# Antibody replacements against a bacterial DUF6504 protein

The starting design is an antibody Fv whose heavy chain (HC) lays CDR-H3 along a target strand, while the light chain (LC) covers the neighbouring surface with CDR-L1 and CDR-L2. The target is a bacterial DUF6504 domain-containing protein, possibly just one domain of it.

Target: MTFETIDEPIEVITYFDKKQMKPIRFRWRDRAYRVAAINGIWYDIKGRNREYHFHVATRESGSFELIYDSGDFVWKLGRVCLDD

Starting design: VH: QVQLLESGGKLVKPGGSLRLSCAASGFTFSSSYMIWIRQAPGKGLEWISYINSDGSKTIYADSLMGRFTISRDNAKNSLYLQMNSLRTEDTAVYYCARDGRKKTGNRTSYNNDGHWGQGTLVTVSS VL: DIVMTQSPLSLPVTPGEPASISCRSSQSLLNDYGFNLLEWYLQKPGQSPQLLIYLASFLKSGVPDRFSGSGSGTDFTLKISRVEAEDAGVYYCMQIYEWPRTFGGGTKVEIK

Co-folded model of the target and the binder:
């Protein structure tokens, strides 16, 4: 597996079960991706902000790190592996 | 693949001692929180002990106060449970497992790490 | 200690039909970071428990999507949309909110 750091903003359809969030779809560079599995969840505390990290596999093949910043209410794409 | 293999379970007389071992592979053992759980025959699950990643913190079920000691050897990827003053009610299958929470510095992780070994049977009987 | 209460204790199910298992905690399992600290396990006959669901609603990798978890705070539900023979066994919820970890009493799912 070869991971590449992208660090770009993305649009994410996020489902909230009460306060617990689950990314379900995202768009990156005009392509839509559907989350098939969430293989890891972690959060980092950075001062007063929390970054929530979701390591996902998609139906379109590939592994993606989706990062939500709770201070800015934005998603970005972290690391990506497209060679399935 | 993640594997946890318990060993050392056997028949022991009341008042005796026994040391259980758990060999870990397929994951970074030294960064994982580890627990022991037991299940008496025909009964539910009972958590009994916890040890953090470097072994600096241990917690025990109140019912076991003083009789059991959890330890780990990160160089050998091994978890241990020293059981002393055994009683008939300690008869159970003993499982080692990874705890579902991991904390490293400012990071708290939850992943699909919850994994239990196959268990080892301890029988305490005259 | 947090008391975990499961219902029903026994659940006979016809293959292909849905199943629903309830777990209630004596205090909220929702932490300050928005996670419900609850896990669901299945113990098949003669086997050790295996993790199905973590954080109340996230499926462990490799678990079929006919399994789902829901709920928040004190009330949690595991659902099987269409029960298969391999789903038989005892289901346990476990809280990871505090020490000691505590389990529900189990729900035995039997295939009719």

Numbering is sequential along each chain. Binder residues are marked HC or LC; unmarked residues are the target's. All structures and binding effects here are computed, not measured.

HC N106, T108 and Y110 form backbone hydrogen bonds with I45, Y43 and I41, respectively, and HC R107 makes a salt bridge with D44. LC Y33 and F35 lie against Y43, while LC F58 sits among Q20, K22, I38 and I41. Each mutant is made from and compared with the template, the best design so far.

## LC F58Y

LC F58 rests on Q20, K22, I38 and I41. What does adding a hydroxyl do?

Result: The replacement is predicted to be neutral, and the template stays. Tyrosine keeps that packing and hydrogen-bonds to the M21 backbone, without evident benefit.

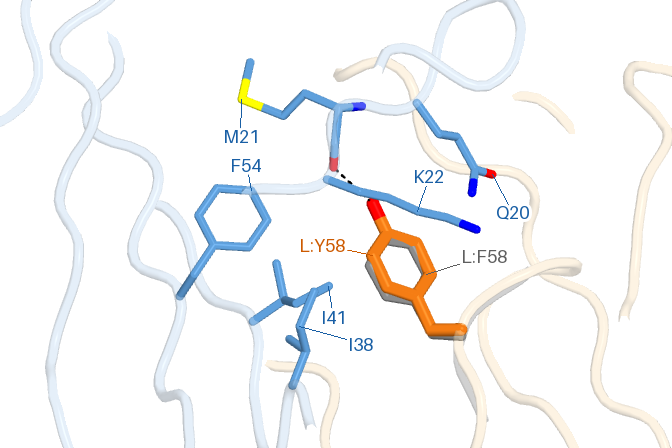
LC F58Y near Q20, M21, K22, I38 and I41, with the old side chain gray, the new one orange and target residues blue. Dashes in these pictures mark polar contacts in a single prediction; the description keeps to bonds found in a majority of the models.

## LC Y54I

Framework residue LC Y54 hydrogen-bonds to the I38 backbone and leans on I41. How does the smaller isoleucine compare?

Result: The mutant outperforms in silico and becomes the template. Isoleucine only grazes I38, but LC L59 gains a backbone bond there, LC F35 reaches F54 and HC S109 meets W42. Removing the ring may let its neighbours settle closer.

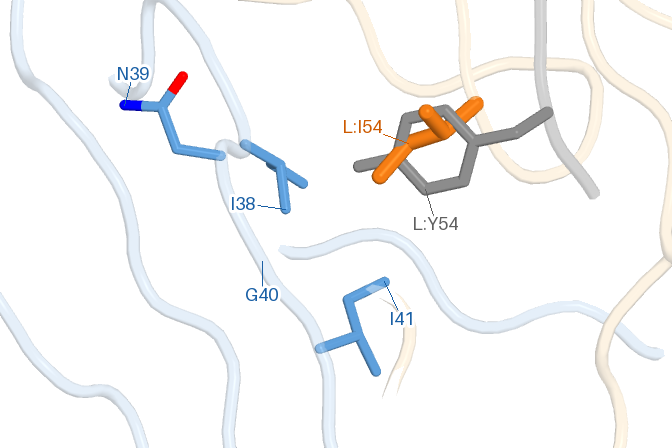
LC Y54I beside I38, N39, G40 and I41.

## HC N112Q

HC N112 has no consistent target contact. What happens when it grows by a methylene?

Result: The modelled interaction gets much weaker. Glutamine hydrogen-bonds to N39, but LC K60 and S61 lose bonds to that residue, and HC N106 loses its bond to I45. The new contact seems to displace more useful ones.

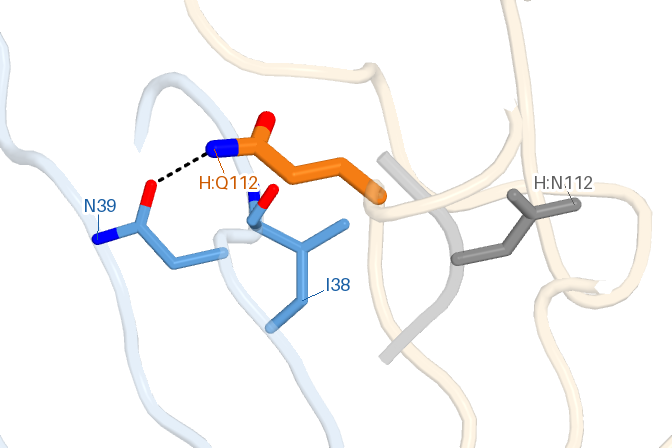
HC N112Q beside I38 and N39.

## HC Y110A

HC Y110 pairs with the I41 backbone and lies against Y43. Can alanine do the same job?

Result: The mutant is predicted to bind far worse, with no reliable placement on the target. Alanine retains the backbone groups, so the ring probably helps seat the loop.

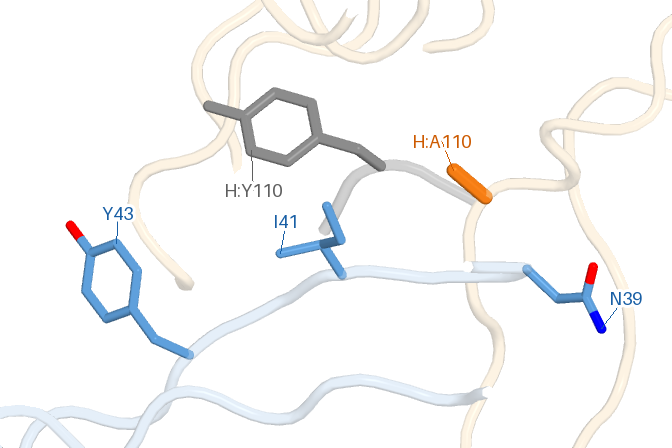
HC Y110A near N39, I41 and Y43.

## LC I54L + LC S57D

LC I54 skims I38, while LC S57 hydrogen-bonds to Q20 and, through backbone, to K22. How do leucine and aspartate fare?

Result: The pair underperforms in silico. Leucine makes no lasting contact, and aspartate keeps serine's bonds but brings negative charge close to D17. Repulsion is plausible, though either replacement could be responsible.

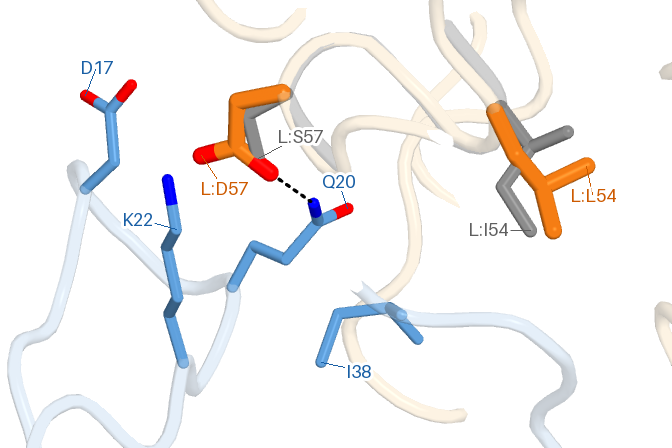
LC I54L + LC S57D with D17, Q20, K22 and I38.

## HC R107Y

In the template, HC R107 lies against W42. What does an aromatic ring do here?

Result: The replacement is predicted to be strongly deleterious, and the mutant's pose is uncertain. Tyrosine may fit poorly, and it cannot form the salt bridge to D44 seen in the starting design.

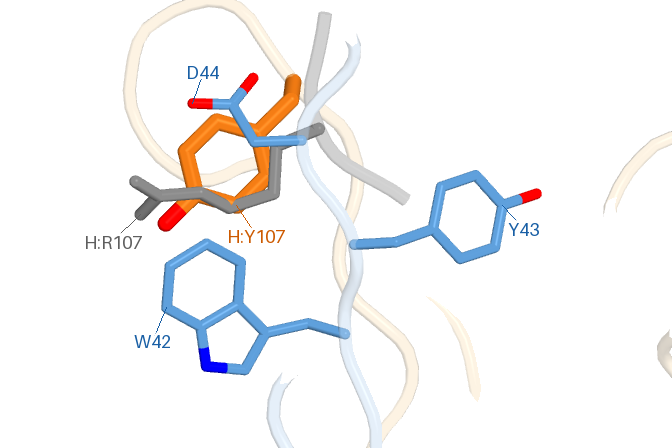
HC R107Y, laid onto the template's pose, beside W42, Y43 and D44.

## LC F58H

LC F58 now touches F54 as well as Q20, K22, I38 and I41. Will histidine's ring serve?

Result: Predicted binding is far worse, and no dependable pose emerges. A smaller, more polar ring is probably a poor partner for the hydrophobic I38, I41 and F54.

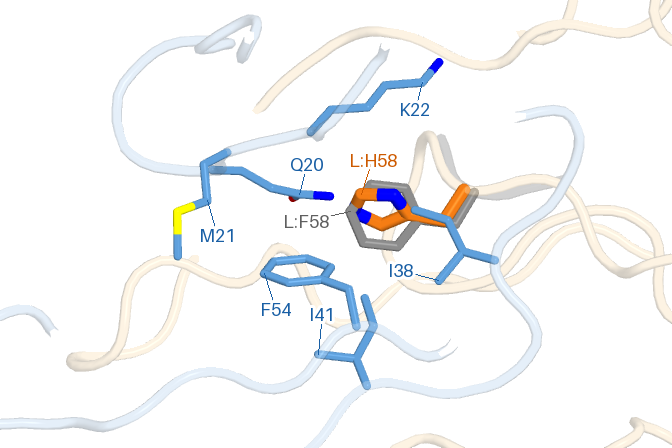
LC F58H among Q20, K22, I38, I41 and F54.

## LC F35V

LC F35 contacts Q20, I41, Y43, Y52 and F54. How does valine compare?

Result: The mutant underperforms badly in silico. Valine merely brushes Y43, and LC N36 and S57 lose backbone bonds to Q20 and K22. Valine is hydrophobic but apparently too short to span this surface.

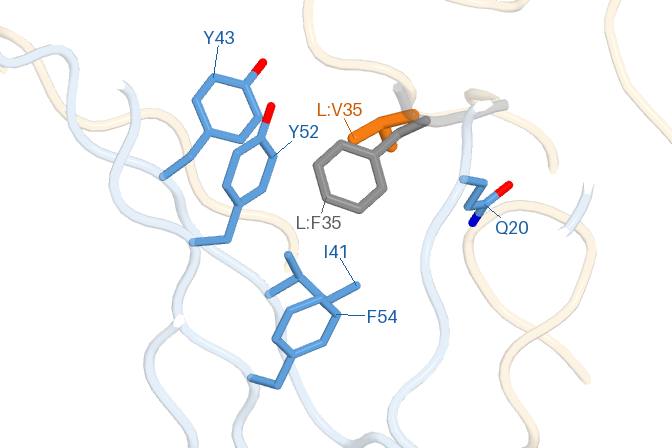
LC F35V among Q20, I41, Y43, Y52 and F54.

## LC F58I

LC F58 sits between Q20 and K22 and the hydrophobic I38, I41 and F54. What if it becomes aliphatic?

Result: The modelled interaction is about unchanged, so the template stays. Isoleucine loses Q20 and F54 but holds K22, I38 and I41. Set beside histidine, this suggests that hydrophobic bulk matters more than aromaticity.

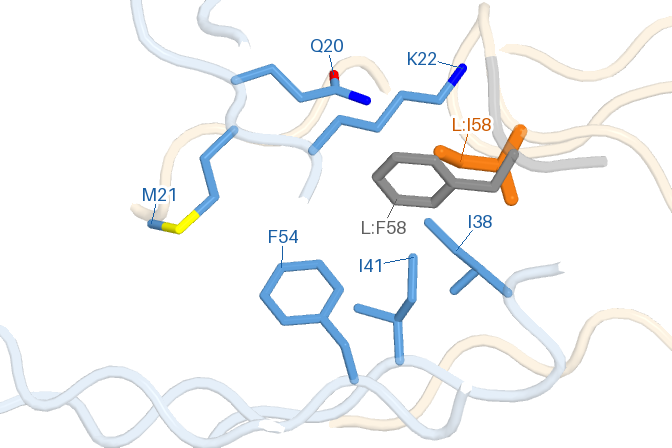
LC F58I among Q20, K22, I38, I41 and F54.

## HC S109F + LC N36S

HC S109 touches W42, and LC N36 bonds to Q20 through both backbone and side chain. What follows from enlarging one and shrinking the other?

Result: The mutant is predicted to bind worse. Phenylalanine still contacts W42, but serine keeps only the backbone bond to Q20. At N39, HC N112 gains a bond while LC K60 and S61 lose theirs. These losses may explain the decline, but neither replacement is isolated.

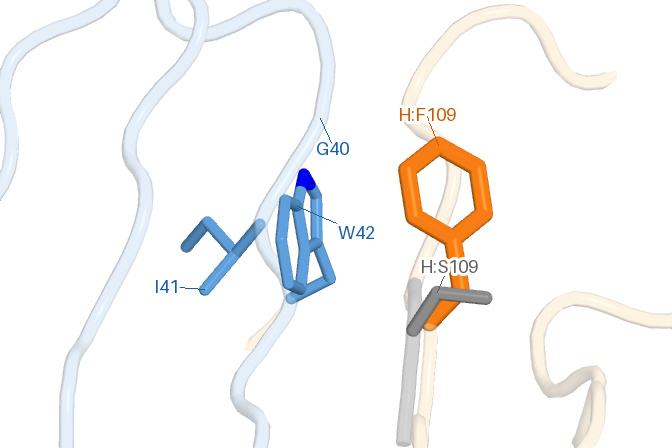
HC S109F beside G40, I41 and W42.

## HC N106H + LC L30D

HC N106 pairs with the I45 backbone, and LC L30 touches K19. How do histidine and aspartate compare?

Result: The pair is predicted to be neutral and is not kept. Histidine preserves the backbone bond, while aspartate forms no steady contact, even with the positive K19. Both original side chains may be dispensable, unless their effects cancel.

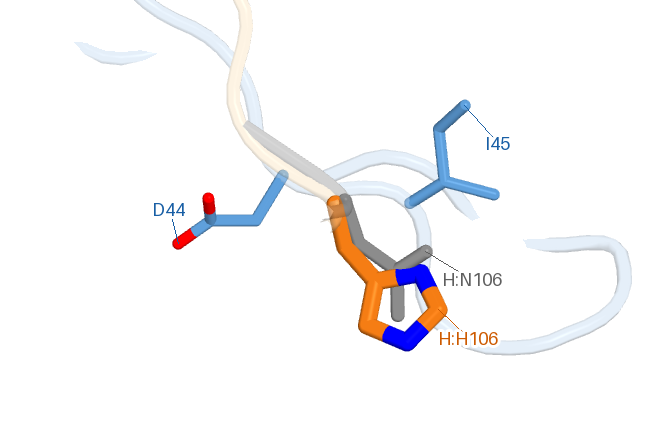
HC N106H beside D44 and I45.

## HC N106R

HC N106 holds I45 through its backbone, next to the acidic D44. What does arginine bring?

Result: The modelled interaction gets weaker. Arginine only skirts Y43, D44 and I45, forming no salt bridge. The backbone bond, which asparagine and histidine both support, disappears, as does the bond from LC K60 to N39. These losses are the likely cost.

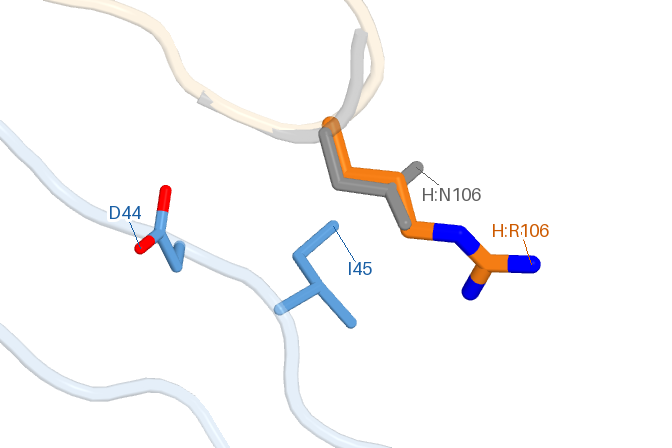
HC N106R beside D44 and I45.

## HC T108V + LC S57L

HC T108 pairs with and rests on Y43, while LC S57 hydrogen-bonds to Q20 and K22. What happens when both become hydrophobic?

Result: The mutant is predicted to bind better, and both replacements enter the template. Valine keeps the Y43 contacts and adds I45. Leucine lies against Q20 and K22, retaining the backbone bond to K22. Added nonpolar contact may outweigh the loss of Q20 contacts by LC F35, N36 and L55, though the credit cannot be divided.

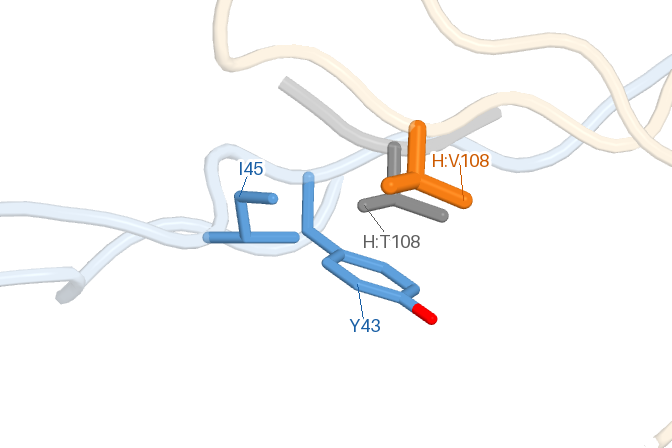
HC T108V beside Y43 and I45.

## LC F58Y with LC L57 present

In this template, LC F58 contacts K22, I38, I41 and F54. What does tyrosine do here?

Result: The replacement is predicted to be beneficial and is carried forward. Tyrosine keeps that packing, rests on Q20 and hydrogen-bonds to both Q20 and the M21 backbone. LC F35, N36 and L55 regain their Q20 contacts. The hydroxyl, neutral earlier, may matter more once LC 57 has no serine to bond with Q20.

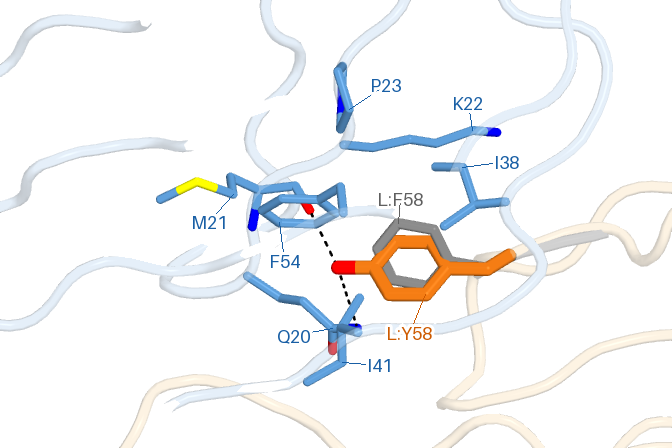
LC F58Y among Q20, M21, K22, I38, I41 and F54.

## LC L57I

LC L57 now lies against D17 and Q20. Does moving its branch point matter?

Result: The mutant performs about equally in silico, and leucine stays. Isoleucine contacts Q20 and K22 instead, suggesting that either hydrophobic shape fits.

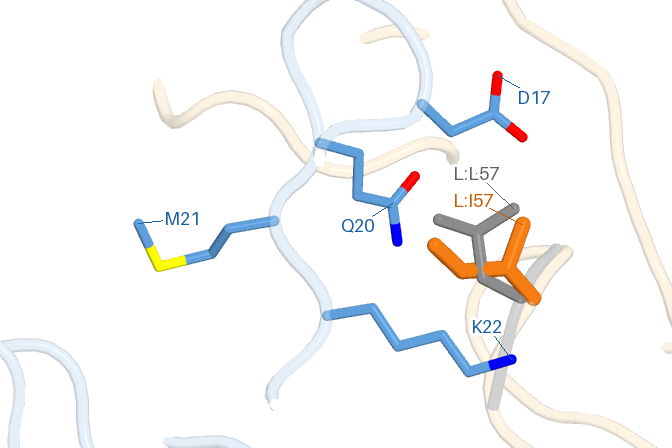
LC L57I beside D17, Q20, M21 and K22.

## LC Y58S + LC S61H

LC Y58 bridges Q20 and M21 to the hydrophobic patch around I41, and LC S61 hydrogen-bonds to N39. How do serine and histidine fare in their places?

Result: The pair is predicted to be strongly deleterious. Serine reaches only I38, histidine barely meets A37, N39 and A57, and LC K60 releases N39. Lost packing and lost hydrogen bonds could both contribute.

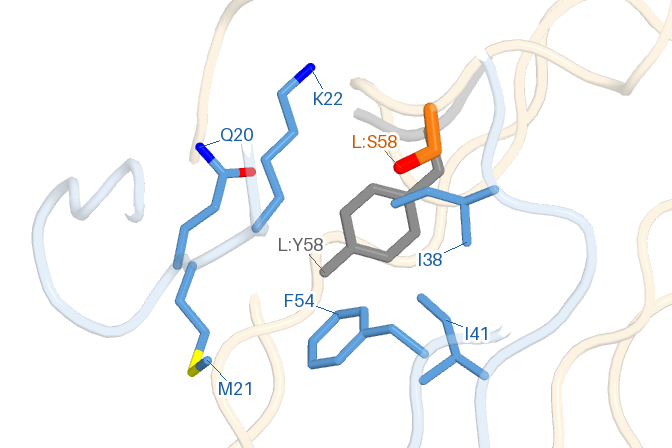
LC Y58S among Q20, M21, K22, I38, I41 and F54.

## LC I54Y

LC I54 lightly touches I38, N39 and G40. What does restoring the original tyrosine do?

Result: The mutant underperforms in silico. Tyrosine bonds to the backbones of I38 and G40, but LC L59 loses its bond to I38, and LC Y58 no longer rests on Q20 or F54. As in the earlier comparison, the ring seems to hinder its neighbours.

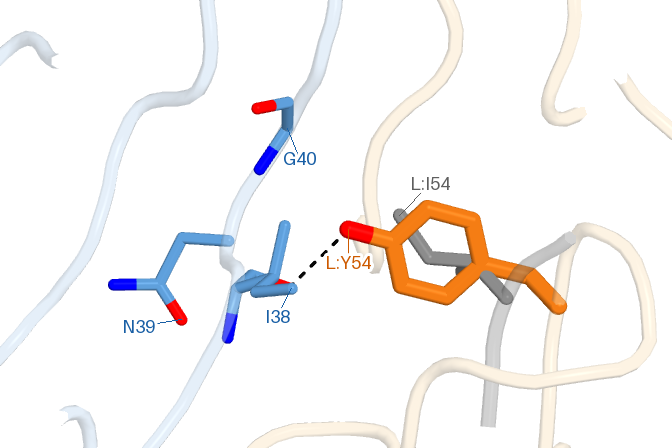
LC I54Y beside I38, N39 and G40.

## LC Y58N

LC Y58 hydrogen-bonds to Q20 and M21 while covering K22, I38, I41 and F54. Can asparagine stand in?

Result: The modelled interaction gets much weaker, and the template stays. Asparagine touches only I38 and makes neither bond. In line with histidine and serine, polar groups without hydrophobic bulk appear insufficient here.

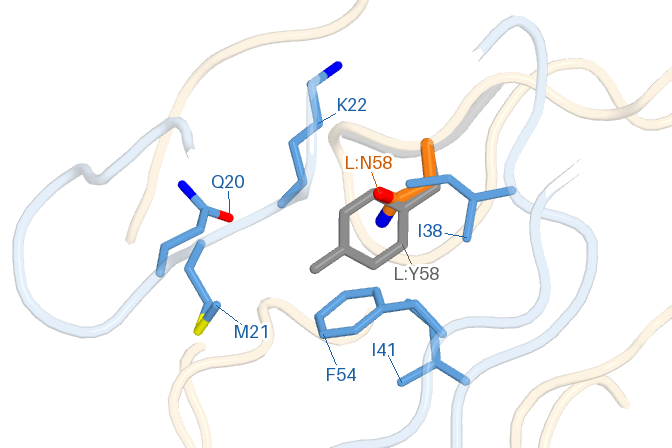
LC Y58N among Q20, M21, K22, I38, I41 and F54.

## HC T108V + LC Y54I + LC S57L + LC F58Y

The best design combines these replacements. It is predicted to bind far better than the start, with a confidently modelled interface.

Final design: VH: QVQLLESGGKLVKPGGSLRLSCAASGFTFSSSYMIWIRQAPGKGLEWISYINSDGSKTIYADSLMGRFTISRDNAKNSLYLQMNSLRTEDTAVYYCARDGRKKTGNRVSYNNDGHWGQGTLVTVSS VL: DIVMTQSPLSLPVTPGEPASISCRSSQSLLNDYGFNLLEWYLQKPGQSPQLLIILALYLKSGVPDRFSGSGSGTDFTLKISRVEAEDAGVYYCMQIYEWPRTFGGGTKVEIK

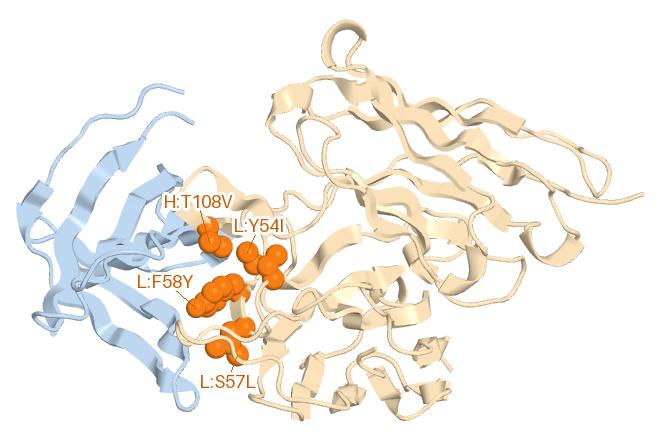
The whole final complex, with the target pale blue, the binder pale orange and side chains that differ from the start as orange spheres.

## What this target wants from a binder

The predictions favor a CDR-H3 that pairs with the backbone of I41, Y43 and I45. They support tyrosine at HC 110 against Y43, and arginine at HC 107 by W42 and D44. Valine at HC 108 adds contact with I45, although its predicted benefit is seen only together with LC S57L.

On the light chain, they favor hydrophobic bulk over I41 and F54: phenylalanine at LC 35, and a large nonpolar side chain at LC 58, preferably tyrosine when LC 57 is leucine. Leucine and isoleucine fare alike at LC 57. Isoleucine is preferred to tyrosine at LC 54, apparently leaving LC L59 free to pair with I38.

The predictions argue against shrinking LC 35 or HC 110, small polar residues or histidine at LC 58, arginine at HC 106, tyrosine at HC 107 and glutamine at HC 112. More tentatively, they favor keeping negative charge away from D17 and preserving the bonds from LC K60 and S61 to N39. A new hydrogen bond offers little predicted benefit when it costs neighbouring residues their own contacts.